Biochemist: The target is a DNA-binding protein from Alphaproteobacteria.

Target sequence: MPVHNPDDLLSRKDVAAALTAAGYPVSPHTLSTYATRGGGPIYRLFGKKPLYRWGDAMEWAQSRLSKPIRTTSELEAA

Starting binder: SILERLERLFGSENADKLYDKNSDEMDTFWYYYDLVVNRGKELSEEEYKEVERLIEIFEEVLEEYEKSQ

Folding the sequences together gives this model.
Amino acid sequence: MPVHNPDDLLSRKDVAAALTAAGYPVSPHTLSTYATRGGGPIYRLFGKKPLYRWGDAMEWAQSRLSKPIRTTSELEAA
Amino acid sequence: SILERLERLFGSENADKLYDKNSDEMDTFWYYYDLVVNRGKELSEEEYKEVERLIEIFEEVLEEYEKSQ
């Protein structure tokens, strides 16, 4: 089982697999879409290849979680 | 046109299949896509040929993938 240090750099394919294995389902295509539209994890370019710091990717994934809820409608109006 | 081919390639669940075997090619493609779409970059002739070759690769891989299903 791979364990990633927060400073490990992962390709877009590898970070998507690692996030999914950690319980945050995301595909590489989804990350590519975020990379063009905004709102995804921070990354750097090594040439033309995007590299994601594992800690940044994990923080991004955690930030996408809602508060705990029993019904989805609890998220609509505060 | 390239845009029409892209819409066919990525308007389905095909993009993740391409990442399965051709992640480096996909990374290169999205690098150029972002520069063209978000920065208005005009690709050089050589860069345009590279993007065209990448799209041809994606089309071939997807056809072969569907045959193996």
């Amino acid at each position: 089982m791979p364990v990633h240090n927060p400073d490990d750099l992962l390709s877009r394919k590898d970070v998507a697999a690692a996030l999914t294995a950690a319980g945050y389902p995301v595909s590489p295509h989804t990350l590519s879409t975020y990379a063009t539209r905004g709102g995804g994890p921070i990354y750097r370019l090594f040439g033309k290849k995007p590299l994601y710091r594992w800690g940044d990717a994990m923080e991004w994934a955690q930030s996408r979680l809602s508060k705990p809820i029993r019904t989805t409608s609890e998220l609509e109006a505060a | 046109s390239i845009l029409e081919r892209l819409e066919r390639l990525f308007g389905s669940e095909n993009a993740d299949k391409l990442y399965d075997k051709n992640s480096d090619e996909m990374d290169t493609f999205w690098y150029y896509y972002d520069l063209v779409v978000n920065r208005g970059k005009e690709l050089s002739e050589e860069e345009y040929k590279e993007v065209e070759r990448l799209i041809e690769i994606f089309e071939e891989v997807l056809e072969e993938y569907e045959k193996s299903q």

Structural biologist: All structures here are computed, and every effect on binding is judged from those predictions, not measured.

Biochemist: How would you classify the effect of Y19R on binding: increased, decreased or unchanged?

Structural biologist: Greatly decreased, in the prediction. Tyr19, in the binder's second helix, rests against the target's Pro28 and His29 and hydrogen-bonds to its Ser32. The mutant cannot be placed reliably, perhaps because a flexible, charged arginine is a poor substitute for a flat ring.

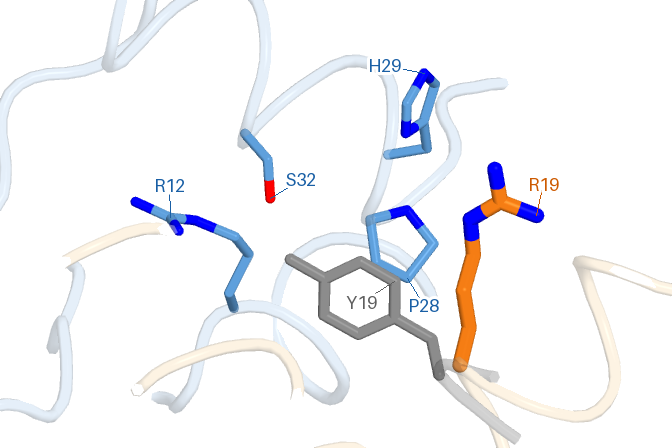
Y19R near the target's Arg12, Pro28, His29 and Ser32, with the old side chain gray, the new one orange and target residues blue. Only one of the repeated predictions is pictured each time, with dashes for its possible hydrogen bonds; only those that persist from model to model count as bonds in the text.

Biochemist: Is the D27I mutant a weaker or stronger partner?

Structural biologist: Much weaker, the model suggests. Asp27, in the binder's third helix, forms a salt bridge with the target's Lys49 and touches its Pro50. Isoleucine cannot pair with that charge, which may be why no dependable complex emerges.

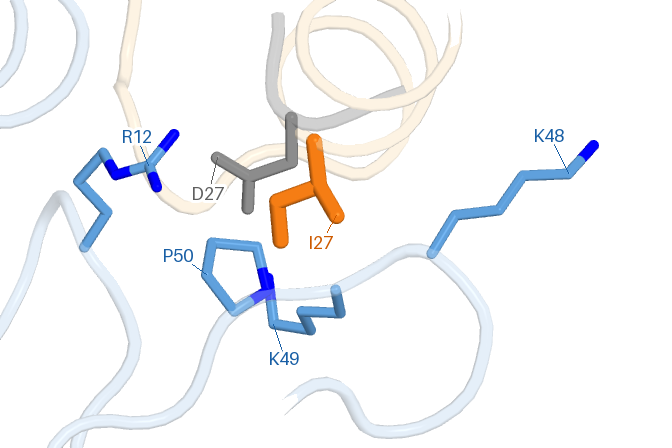
D27I laid onto the parent's pose, near the target's Arg12, Lys48, Lys49 and Pro50.

Biochemist: Does D27S bind more tightly than the parent sequence?

Structural biologist: No, it is predicted to bind far less tightly, and its placement is uncertain too. Serine is small and polar but neutral, so polarity alone seems insufficient opposite the target's Lys49.

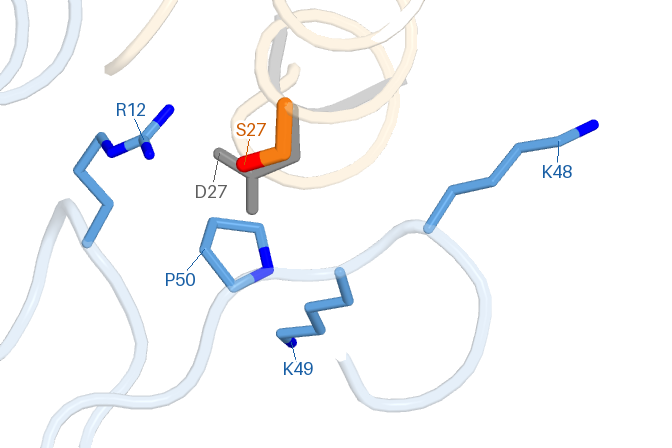
D27S near the target's Arg12, Lys48, Lys49 and Pro50.

Biochemist: Should F10L+D16Y be considered a downgrade?

Structural biologist: No, a predicted upgrade, and it becomes the parent sequence. Phe10 in the first helix loses its packing on the target's His29, and Asp16 in the second its hydrogen bond to the target's Ser27. Neither replacement makes steady contact, and the binder's Ala15 also eases away from His29. However, the binder's Asp20 gains a salt bridge to the target's Lys13, while Tyr19 switches its hydrogen bond from Ser32 to His29. The benefit may be indirect, and this mutant cannot separate the two edits.

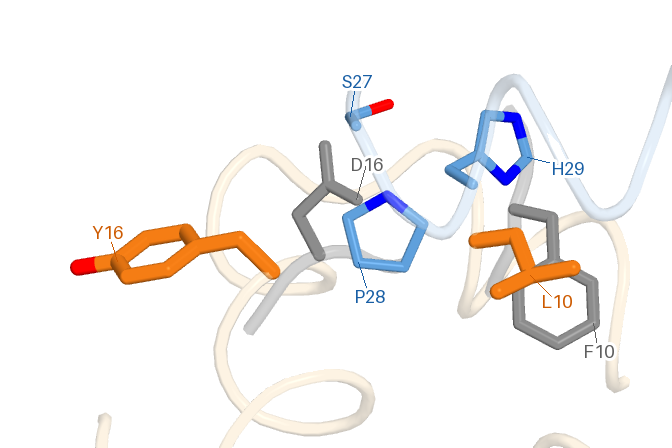
F10L+D16Y near the target's Ser27, Pro28 and His29.

Biochemist: How would you classify S23L+Y33F?

Structural biologist: Predicted binding is sharply decreased. In the parent's third helix, Ser23 lies against the target's Lys13 and Tyr33 against its Thr36. The mutant has no trustworthy pose. Leucine may be too bulky, or the tyrosine hydroxyl may matter.

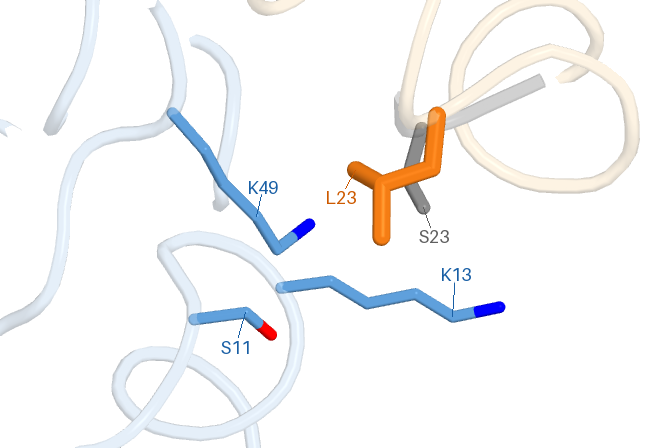
S23L near the target's Ser11, Lys13 and Lys49.

Biochemist: Does E50R make a weaker or stronger partner?

Structural biologist: Weaker, it appears from the model. Glu50, in the binder's fourth helix, forms a salt bridge with the target's Lys48. Arginine makes no steady contact, and the binder's Tyr32 loses its hydrogen bond to the same lysine. Like charges probably repel here.

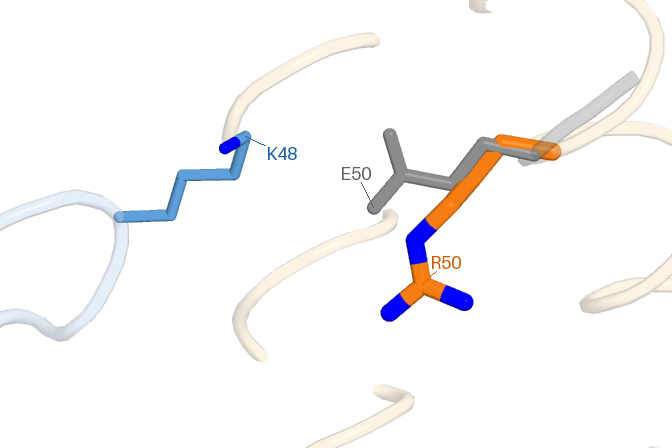
E50R near the target's Lys48.

Biochemist: Does D27E bind more tightly than the parent sequence?

Structural biologist: No, less tightly, by prediction. Glutamate keeps both the salt bridge to the target's Lys49 and the packing on its Pro50, so the contacts don't explain the drop. Alongside isoleucine and serine, it suggests that charge matters most here, and that aspartate's shorter reach fits better.

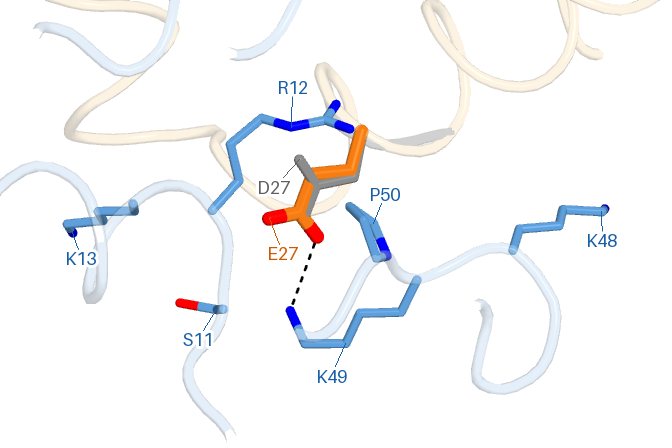
D27E near the target's Ser11, Arg12, Lys13, Lys48, Lys49 and Pro50.

Biochemist: Is D20E a downgrade?

Structural biologist: No, a computed upgrade, so it joins the parent sequence. Asp20, in the second helix, has a backbone hydrogen bond and a salt bridge to the target's Lys13. Glutamate keeps only the hydrogen bond, so contacts don't account for the gain. Its greater tendency to form helices might contribute.

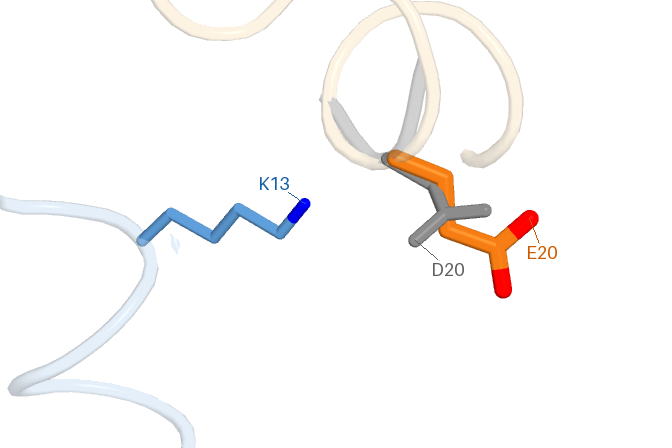
D20E near the target's Lys13.

Biochemist: Does F29L increase binding, decrease it or leave it unchanged?

Structural biologist: It decreases predicted binding. Neither side chain at this third-helix position steadily touches the target. The binder's Tyr19 moves its hydrogen bond from the target's His29 to Ser32, and its Trp30 gains contact with the target's Thr33, but neither explains a loss. Phenylalanine may support the binder's own fold.

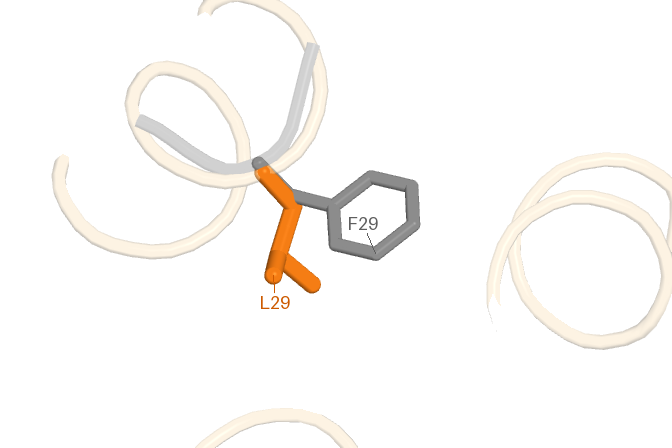
F29L, with no target residue close enough to draw.

Biochemist: Is N22Y a weaker or stronger partner?

Structural biologist: Far weaker, as modelled. Position 22 lies in the loop between the binder's second and third helices, without steady target contact before or after. Tyr19 again switches to the target's Ser32, which hardly explains so large a fall. Asparagine often stabilizes turns, and may help position these two helices.

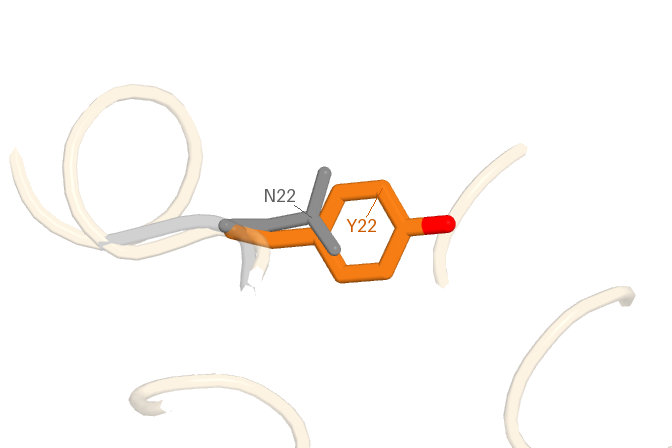
N22Y, with no target residue nearby to show.

Biochemist: Does E20Q bind more tightly than the parent sequence?

Structural biologist: No, much less tightly in the prediction. Glutamine loses the backbone hydrogen bond to the target's Lys13 and only grazes that residue. The binder's Ala15 regains contact with the target's His29, and Tyr19 switches to Ser32. Since glutamine is about glutamate's size, I infer that negative charge helps near Lys13 even without a steady salt bridge.

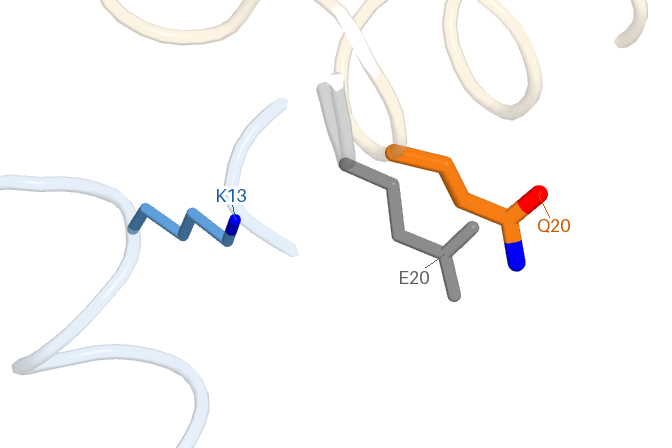
E20Q near the target's Lys13.

Biochemist: Would you call L9I+Y16D a downgrade?

Structural biologist: Yes, a predicted downgrade. Position 9, in the first helix, has no steady target contact with either side chain. Unlike tyrosine, the restored Asp16 hydrogen-bonds to the target's Ser27 and the backbone of its His29. Ala15 also packs on His29, and Tyr19 switches to Ser32. Added hydrogen bonds don't guarantee improvement, perhaps because pulling a charged group out of water is costly.

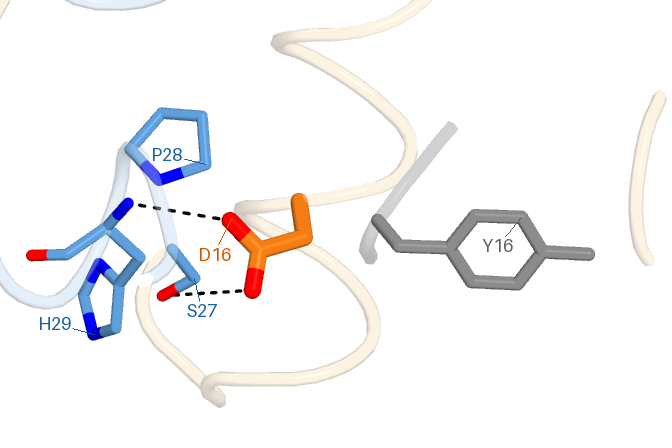
Y16D near the target's Ser27, Pro28 and His29.

Biochemist: How would you classify F58L?

Structural biologist: Essentially unchanged in predicted binding, so the parent keeps Phe58. This fourth-helix position makes no steady target contact either way. The binder's Tyr16 gains packing on the target's His29 as Trp30 loses it, and Tyr19 switches to Ser32. Those shifts may roughly cancel.

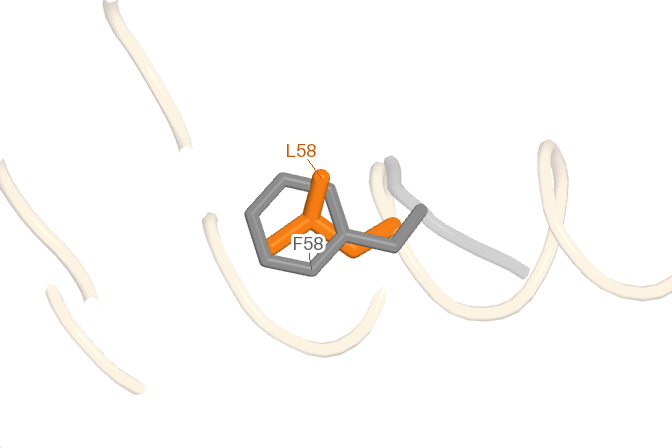
F58L, with no target residue within drawing range.

Biochemist: Is L9I alone a weaker or stronger partner?

Structural biologist: Stronger, the prediction indicates, and it enters the parent sequence. Ile9 makes no steady target contact, but the binder's Tyr16 now packs on the target's His29, Trp30 reaches its Thr33, and Tyr19 switches to its Ser32. Glu20 loses its backbone hydrogen bond to Lys13. Isoleucine may subtly repack the binder and adjust how these rings sit. This also points to Y16D as the liability in the earlier pair.

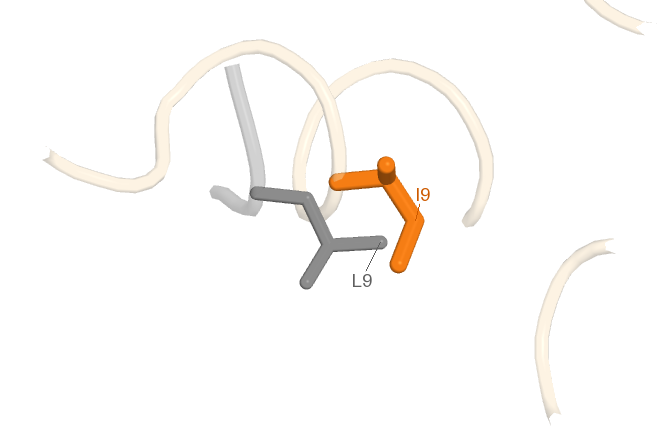
L9I, with the old binder laid onto the new pose and no target residue close enough to draw.

Biochemist: Does S23D+D27V bind more tightly than this parent sequence?

Structural biologist: No, far less tightly, according to the model. Asp23 touches the target's Lys13 as serine does, gaining no salt bridge. Val27 merely rests on the target's Lys49, giving up the salt bridge and the Pro50 contact. Tyr16 leaves His29, and Tyr19's hydrogen bond returns there from Ser32. Earlier edits at position 27 make valine the likelier cause, though it isn't isolated.

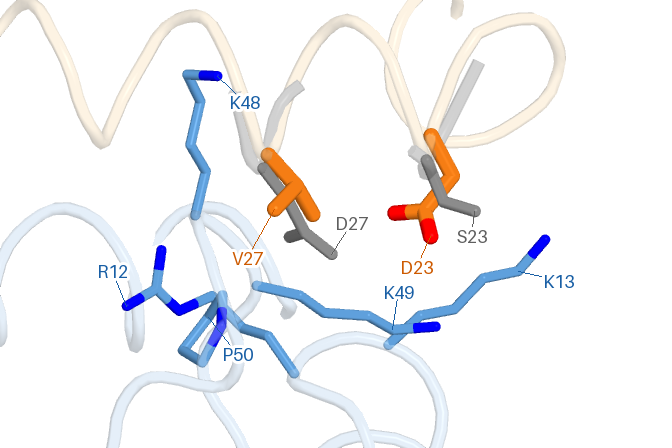
S23D+D27V near the target's Arg12, Lys13, Lys48, Lys49 and Pro50.

Biochemist: Should we regard S23A+V37A as a downgrade?

Structural biologist: No, essentially a lateral move in the prediction, and the parent stays. Ala23 preserves the packing on the target's Lys13, suggesting that serine's hydroxyl is dispensable. Val37, in the third helix, only brushes the target's Thr36, so alanine gives up little. Trp30 also loses contact with the target's Thr33.

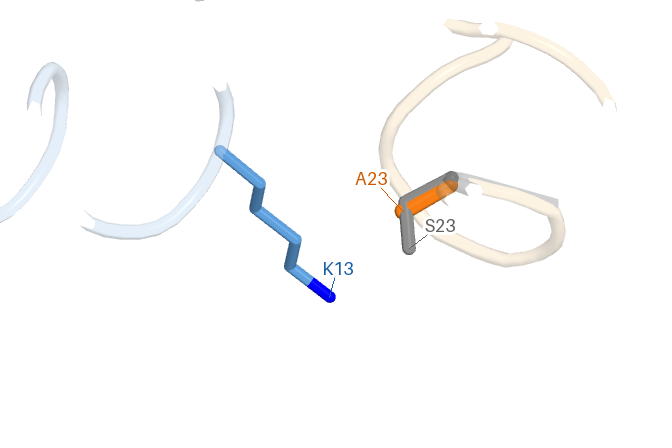
S23A near the target's Lys13.

Biochemist: Does Y31L+E50D increase binding, decrease it or leave it unchanged?

Structural biologist: Predicted binding is greatly decreased. Tyr31, in the third helix, spans the target's Leu45 and Lys48, whereas leucine reaches only Lys48. Asp50 keeps the salt bridge to that lysine. The binder's Thr28 gains packing on Lys48, but Tyr32 loses its own, while Tyr16 leaves His29 and Trp30 leaves Thr33. Losing the broad ring is a plausible cause, although the shorter acid could share the blame.

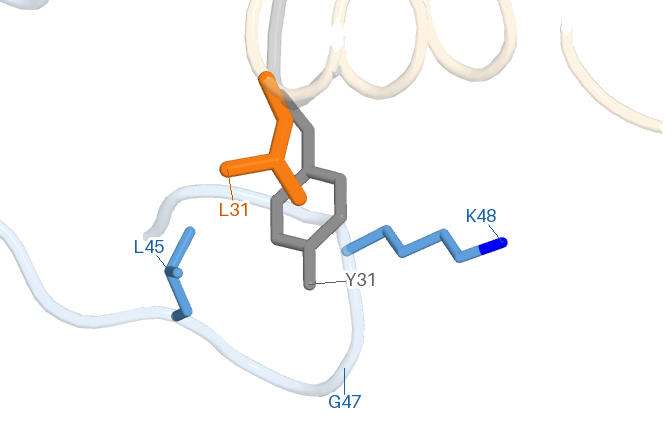
Y31L near the target's Leu45, Gly47 and Lys48.

Biochemist: Is L10V+A15I a weaker or stronger partner?

Structural biologist: Weaker, the model suggests. The parent's Leu10 and Ala15 both just skim the target's His29. Val10 withdraws, while Ile15, in the second helix, packs against it. Tyr19 gains a hydrogen bond to His29 and Trp30 shifts from the target's Thr33 to Thr36, but the binder's Ser23 loses the target's Lys13. Extra bulk at 15 or less at 10 may shift the binder's seating.

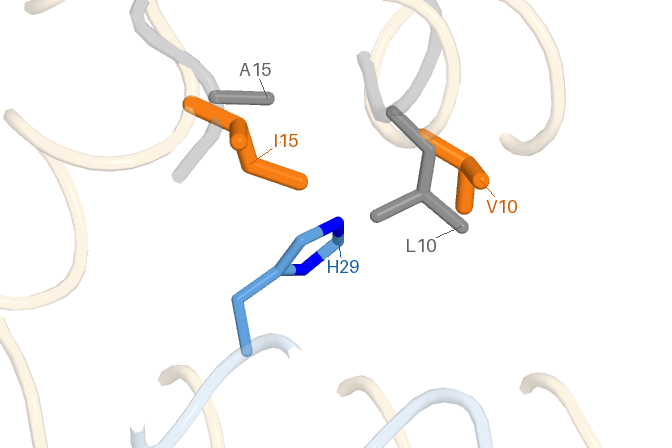
L10V+A15I near the target's His29.

Biochemist: Which design is best overall?

Structural biologist: The one carrying L9I+F10L+D16Y+D20E. It is predicted to bind far better than the start, with a confidently modelled interface.

Final binder: SILERLERILGSENAYKLYEKNSDEMDTFWYYYDLVVNRGKELSEEEYKEVERLIEIFEEVLEEYEKSQ

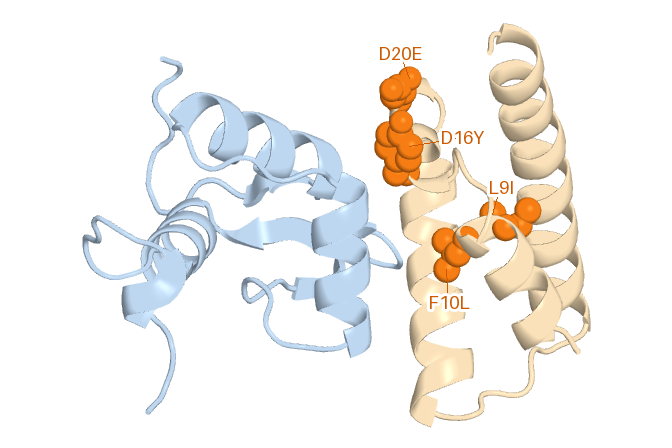
The final complex, with the target pale blue, the binder pale orange and side chains that differ from the start as orange spheres.

Biochemist: What does this target want from a binder?

Structural biologist: The predictions favor acids facing its lysines. The binder's Asp24 and Asp27 pair with the target's Lys49, and Glu50 with its Lys48. Position 27 does best with aspartate specifically, and position 20, near the target's Lys13, with glutamate.

They also favor aromatic rings over the target's helical patch and nearby strand. The binder's Tyr16, Tyr19 and Trp30 together cover the target's Pro28, His29, Ser32 and Thr33. Its Tyr31 lies on Leu45 and Lys48, Tyr32 on Lys48, and Tyr33 on Thr36, whose backbone hydrogen-bonds to the binder's Asn38. Of these rings, only Tyr19 has an edit of its own, so the others are less firmly established. A small residue seems sufficient at binder position 23.

The models disfavor arginine at binder positions 19 and 50, neutral residues at 20 and 27, and a return to aspartate at 16. Away from the interface, they favor choosing Ile9 and keeping Asn22 and Phe29, probably because these residues help hold the contacting helices in place.